# Recognising a β-sheet edge in an ABM domain

The edge of a β-sheet offers backbone hydrogen bonds to almost any strand, so a selective partner must also suit the surrounding mixture of apolar and charged side chains. Here that edge belonged to an ABM domain-containing protein from Gammaproteobacteria. All structures and binding outcomes below were computed, with no affinity measurements to support them.

Target sequence: MNQTNTVFEILKWKSKSEVSDEQMISAVNVMVADLTTLQGFLNQTLYKDSNGFWVDVYYWETEQNAHDSNGAMADKASFKDLMGLTRA

Starting 93-residue minibinder: SMYIIDLTFESEEIALAIFELLRAARAITREGVEIYMITEGLKIRIYMKVKESPRGLSEEEERKLALAVVQEIIRILASSGLEFRAYLVLRRQ

Backbone model:
Amino acid sequence: MNQTNTVFEILKWKSKSEVSDEQMISAVNVMVADLTTLQGFLNQTLYKDSNGFWVDVYYWETEQNAHDSNGAMADKASFKDLMGLTRA
Amino acid sequence: SMYIIDLTFESEEIALAIFELLRAARAITREGVEIYMITEGLKIRIYMKVKESPRGLSEEEERKLALAVVQEIIRILASSGLEFRAYLVLRRQ
């Protein structure tokens, strides 16, 4: 396996106003559990910045793995539940 | 050596806004490296040339320098007031 590249995926969002930090953390953790079953997933870090944005950083083996995860997760309850907590 | 950092966004508006933040930050500037940045469409490309020195750096030392720049870019993205999804790829040319 050639490891000439380092791949990150960064997402930044705000939750809906009624969503607590505990709800968001729980939903993200459930989704990450599903992500760990996907090819190429390496690591994830979630934090909330001082302005109230959630920031999630994923580390993938390849860019293609990161892109493929979108389709793989689209029908998962964990992903749909998380999306329901975020504002559009 | 030459390293390339490619940032890809889902919106040209976001890509341009982030490009301007990165230019203004100067926080990714490092002694011993030259940084050149361009934006086109959904992408920002950052060329990072490690300058020659009398001692020189090992490949491992150069890669750590490149990763330090990547970490600072991620910090800037994380501290921005914008909502987005981005992919960041670091590679050696």
């Amino acid at each position: 396996m050639n490891q000439t590249n380092t791949v990150f995926e960064i997402l930044k969002w705000k939750s809906k106003s009624e969503v607590s930090d505990e709800q968001m953390i729980s939903a993200v953790n459930v989704m990450v559990a599903d992500l760990t079953t996907l090819q190429g997933f390496l690591n994830q870090t979630l934090y909330k910045d001082s302005n109230g944005f959630w920031v999630d950083v994923y580390y993938w083996e390849t860019e293609q793995n990161a892109h493929d995860s979108n389709g793989a997760m689209a029908d998962k309850a964990s992903f749909k539940d998380l999306m329901g907590l975020t504002r559009a | 050596s030459m390293y390339i950092i490619d940032l890809t966004f889902e919106s040209e508006e976001i890509a341009l806004a982030i490009f301007e933040l990165l230019r203004a930050a100067r926080a990714i500037t490092r002694e011993g490296v030259e940084i050149y940045m361009i934006t086109e469409g959904l992408k920002i490309r950052i060329y990072m040339k490690v300058k020659e020195s009398p001692r020189g750096l090992s490949e491992e030392e150069e890669r750590k320098l490149a990763l330090a720049v990547v970490q600072e870019i991620i910090r800037i993205l994380a501290s921005s007031g914008l909502e987005f999804r981005a992919y960041l790829v670091l590679r050696r040319q």

The binder paired its fourth strand with target residues Thr6 to Lys12 and laid its second helix alongside. Each round made two substitutions in the parent, the best binder so far.

## Round 1: Met48Leu and Ser79Gly

Met48Leu with Ser79Gly left predicted binding essentially unchanged. Position 48, in the third strand, had no steady target contact with either side chain. Ser79, ending the second helix, only grazed target Lys12, Asp49 and Asn51, so glycine had little to lose. The parent stayed.

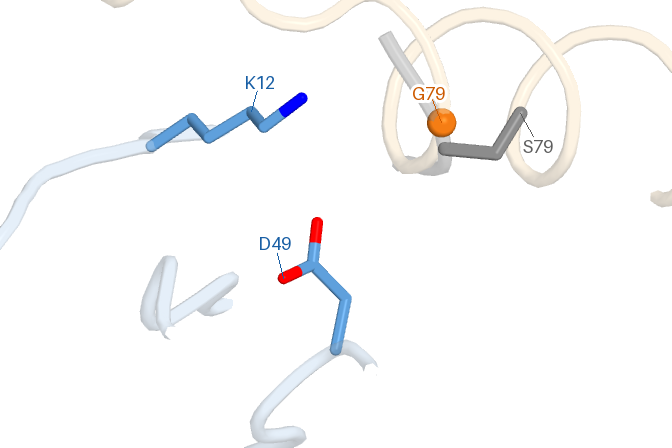
Ser79Gly near target Lys12 and Asp49, with the old side chain gray, the new orange and target residues blue. These views use one predicted model apiece and draw its polar contacts as dashes; some don't hold up in repeat predictions, and the text doesn't count them.

## Round 2: Leu77Arg and Ser79Phe

Leu77Arg with Ser79Phe was far inferior by the score and was discarded. Helix position 77 lost its backbone hydrogen bond to target Lys12, perhaps because arginine brought a like charge nearby, while Phe79 remained peripheral. Binder Ala78 also left target Val55, and new packing on target Ile10 and Val57 did not compensate.

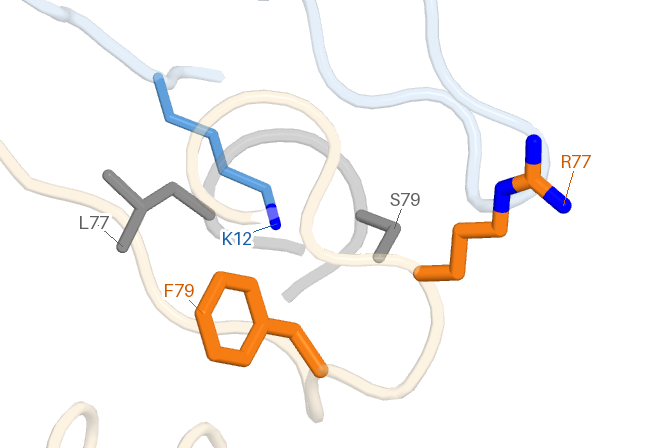
Ser79Phe and Leu77Arg near target Lys12, with the old binder laid onto the new pose.

## Round 3: Phe84Gln and Tyr87Thr

Phe84Gln and Tyr87Thr were predicted to impair binding severely, leaving no reliable pose. In the parent's pairing strand, Phe84 packed on target Ile10 and Lys12, while Tyr87 lay against Glu9, Ala66 and His67 and hydrogen-bonded to Asn70. Smaller polar residues probably could not replace these broad rings.

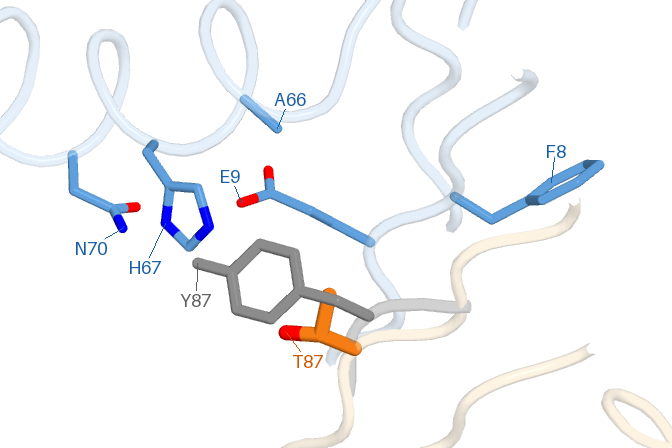
Tyr87Thr with target Phe8, Glu9, Ala66, His67 and Asn70.

## Round 4: Leu77Tyr and Glu83Arg

With Leu77Tyr and Glu83Arg, predicted binding fell sharply and the placement became uncertain. The parent's loop residue Glu83 packed on target Trp13 and Phe53 and formed a salt bridge with target Arg87. Charge reversal plausibly replaced attraction with repulsion, although the bulkier Tyr77 may have contributed.

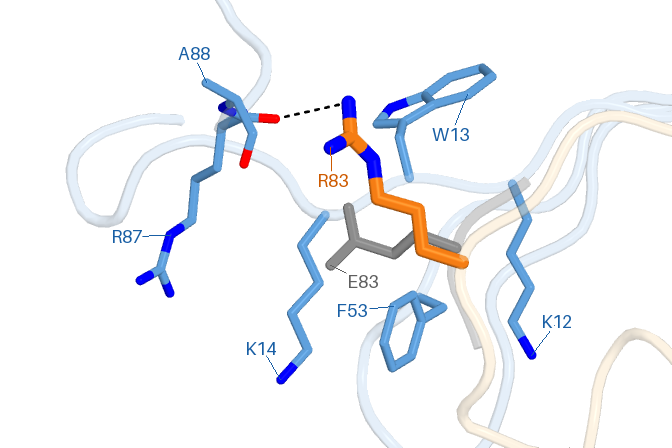
Glu83Arg with target Lys12, Trp13, Lys14, Phe53, Arg87 and Ala88.

## Round 5: Leu67Gly and Leu88Phe

The Leu67Gly, Leu88Phe variant scored far below the parent and had no dependable pose. Leu67 had only brushed target Thr6, whereas Leu88 both packed on target Phe8 and paired with its backbone. Glycine may have destabilised the helix, or phenylalanine crowded the strand.

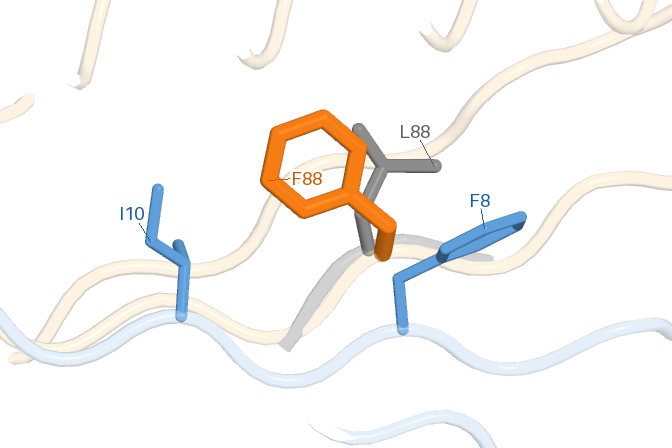
Leu88Phe beside target Phe8 and Ile10.

## Round 6: Ala78Gly and Leu88Ser

Ala78Gly with Leu88Ser greatly reduced predicted binding, and the complex could not be modelled confidently. The parent's Ala78 rested on target Tyr47 and Val55, and its Leu88 on Phe8. Both substitutions removed apolar surface, a likely cause of the loss.

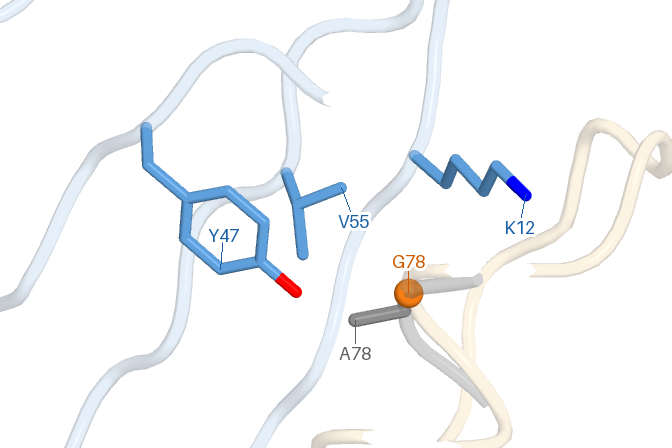
Ala78Gly with target Lys12, Tyr47 and Val55.

## Round 7: Arg63Tyr and Ala86Val

Arg63Tyr with Ala86Val improved predicted binding and became the parent. Helix residue Arg63 had made no lasting contact, but tyrosine hydrogen-bonded to both the backbone and side chain of target Thr6. Val86 kept the backbone pairing with target Ile10 and added packing against it, as suits a β-branched residue in a sheet. Either substitution, or both, could explain the gain.

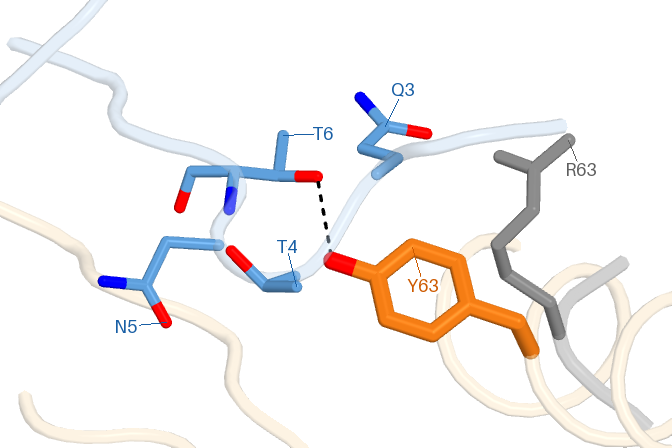
Arg63Tyr beside target Gln3, Thr4, Asn5 and Thr6.

## Round 8: Leu77Trp and Phe84Trp

Leu77Trp with Phe84Trp was inferior by the score and was not kept. Trp77 gained packing on target Ile10, Leu11 and Lys12, while position 84 shifted its packing from Lys12 to Leu11. However, binder Tyr63 lost its bond to the target Thr6 backbone, Leu67 left Thr6 and Ile74 left Phe8. The large indoles may have displaced the helix.

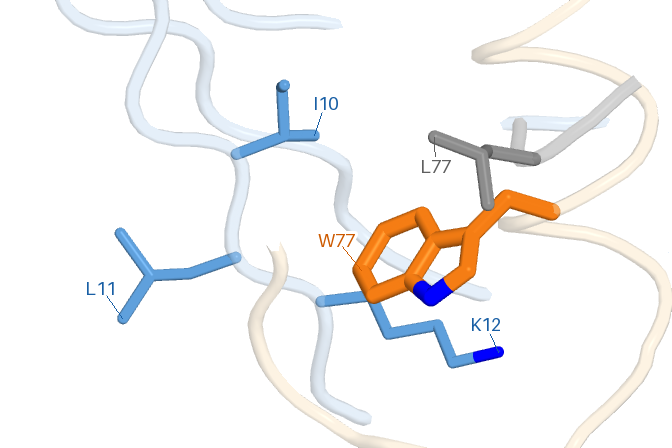
Leu77Trp against target Ile10, Leu11 and Lys12.

## Round 9: Val70Ala and Gly81Pro

Val70Ala and Gly81Pro together were superior by the score and were carried forward. The contacts did not readily explain this. Helix position 70 gave up target Phe8, Pro81 skimmed Lys12 and Phe53 as glycine had, and binder Leu77 and Ser80 each lost a hydrogen bond to Lys12, though Ile74 gained packing on Ile10. Proline may have stiffened the loop before the pairing strand.

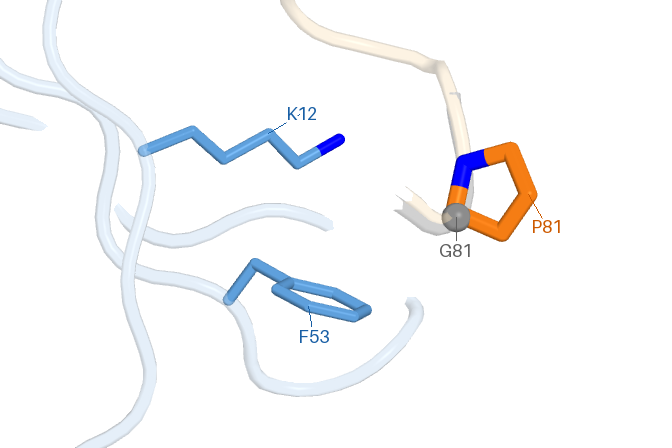
Gly81Pro near target Lys12 and Phe53.

## Round 10: Glu13Ser and Ser79Ala

Predicted binding was much the same with Glu13Ser and Ser79Ala, so the parent stood. Position 13, in the first helix, did not engage the target, and alanine at 79 met target Lys12 as lightly as serine had.

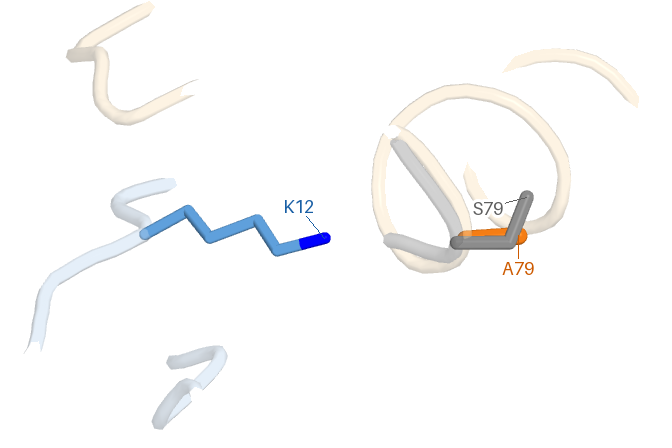
Ser79Ala near target Lys12.

## Round 11: Ile14Asn and Arg92Lys

Ile14Asn with Arg92Lys roughly matched the parent's score and was not adopted. Position 14 stayed clear of the target. At the strand's end, Arg92 had grazed target Thr4, whereas Lys92 made a backbone hydrogen bond to Gln3. A bond to this probably mobile terminus may have been worth little.

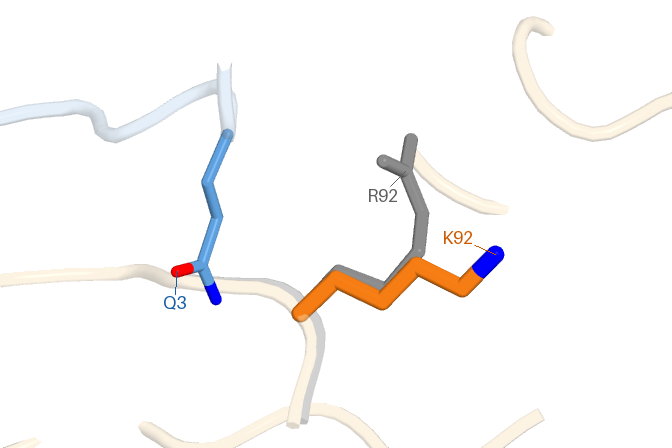
Arg92Lys beside target Gln3.

## Round 12: Leu88Gln and Arg91Met

Leu88Gln with Arg91Met was predicted to weaken binding greatly and gave no trustworthy pose. Arg91 had been marginal, near target Thr4 and Asn5, so suspicion fell on the polar amide replacing leucine against target Phe8.

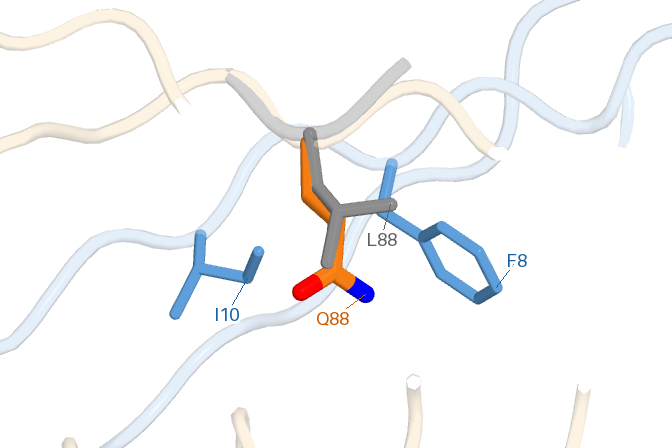
Leu88Gln beside target Phe8 and Ile10.

## Round 13: Ala24Ser and Ser79Ala

Ala24Ser with Ser79Ala made no appreciable difference to predicted binding, and the parent remained. First-helix position 24 lay outside the interface, and Ala79 again only brushed target Lys12, suggesting that the serine hydroxyl was dispensable.

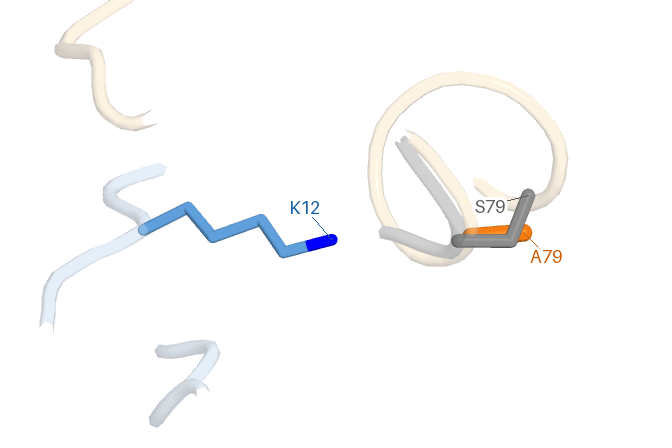
Ser79Ala alongside target Lys12.

## Round 14: Ser79Thr and Leu90Gln

Ser79Thr with Leu90Gln reduced predicted binding markedly and was dropped. Thr79 stayed peripheral, while Gln90 kept the backbone pairing with target Thr6 but lost leucine's packing on it. Binder Tyr63 also lost its bond to the Thr6 backbone, and Ala78 left target Val55. Backbone pairing alone apparently could not secure this end of the strand.

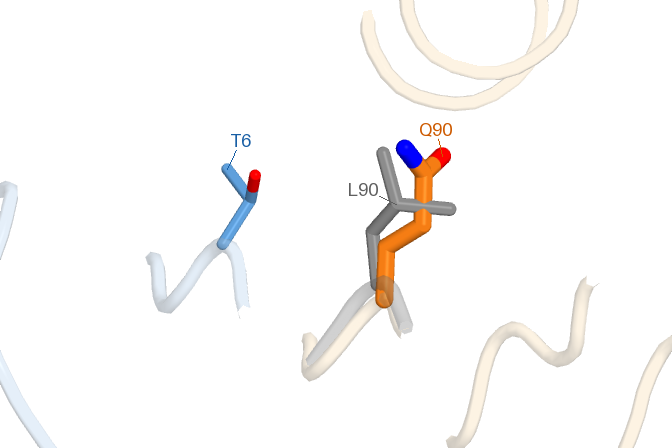
Leu90Gln beside target Thr6.

## Round 15: Leu67Phe and Glu83Arg

The score placed Leu67Phe with Glu83Arg far below the parent. Leu67 by now packed on target Phe8, and phenylalanine added Thr6. Arg83 hydrogen-bonded to the backbone of target Arg87 and Ala88, but forfeited the salt bridge and the packing on Trp13 and Phe53. As in round 4, charge reversal was a plausible cause.

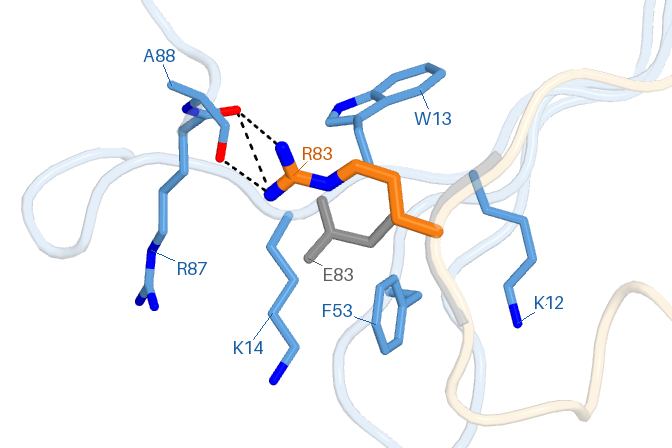
Glu83Arg with target Trp13, Phe53, Arg87, Ala88 and the nearby Lys12 and Lys14.

## Round 16: Tyr63Phe and Ile74Thr

Tyr63Phe and Ile74Thr were predicted to impair binding heavily and were set aside. Lacking the hydroxyl, Phe63 lost both hydrogen bonds to target Thr6. The smaller, polar Thr74 kept target Ile10 but lost Phe8. Both helix anchors were altered, so their effects could not be separated.

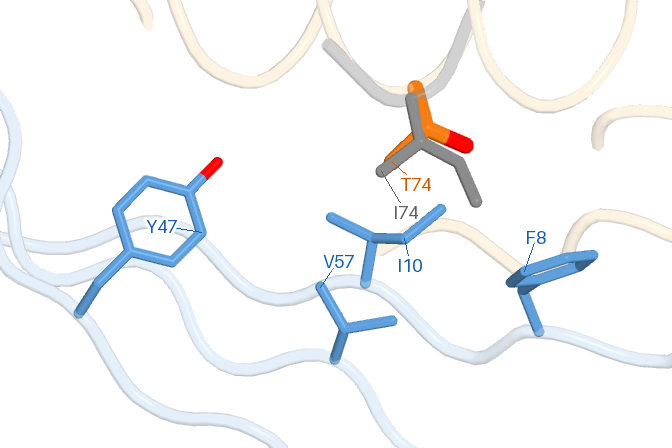
Ile74Thr with target Phe8, Ile10, Tyr47 and Val57.

## What the predictions favor

The best design came from round 9 and carried Arg63Tyr, Val70Ala, Gly81Pro and Ala86Val. Its interface was confidently modelled, and it was far superior to the start by the score.

Final sequence: SMYIIDLTFESEEIALAIFELLRAARAITREGVEIYMITEGLKIRIYMKVKESPRGLSEEEEYKLALAVAQEIIRILASSPLEFRVYLVLRRQ

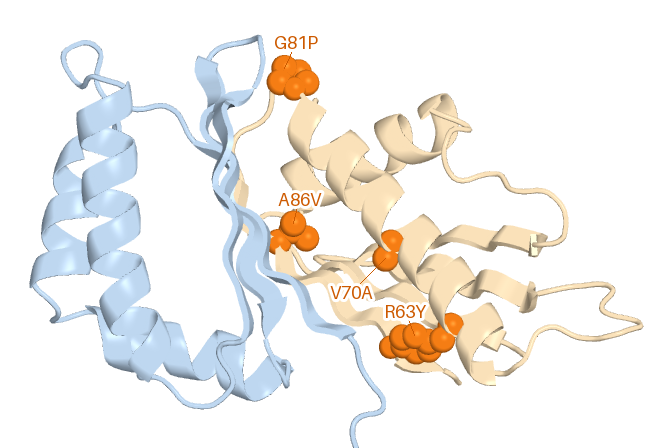
The final complex, with the target pale blue, the binder pale orange and side chains differing from the start as orange spheres.

Because substitutions came in pairs, individual preferences remain inferences. The predictions favored a strand pairing binder positions 84, 86, 88 and 90 with target Lys12, Ile10, Phe8 and Thr6, using the apolar side chains of phenylalanine, valine, leucine and leucine respectively. On the opposite face, binder Arg85 paired with target Glu9, and binder Tyr87 lay against Ala66 and His67 while bonding to Asn70.

In the helix, they favored Tyr63 with its hydroxyl at target Thr6, aliphatic residues at 67 and 74 against Phe8, and Ala78 against Val55. The loop did best with Pro81 and an acidic residue at 83 facing target Arg87. Position 79 tolerated glycine or alanine.

The predictions argued against polar replacements at 74, 84, 88 or 90, a smaller residue at 87, arginine at 83, and larger residues at 77 or 88.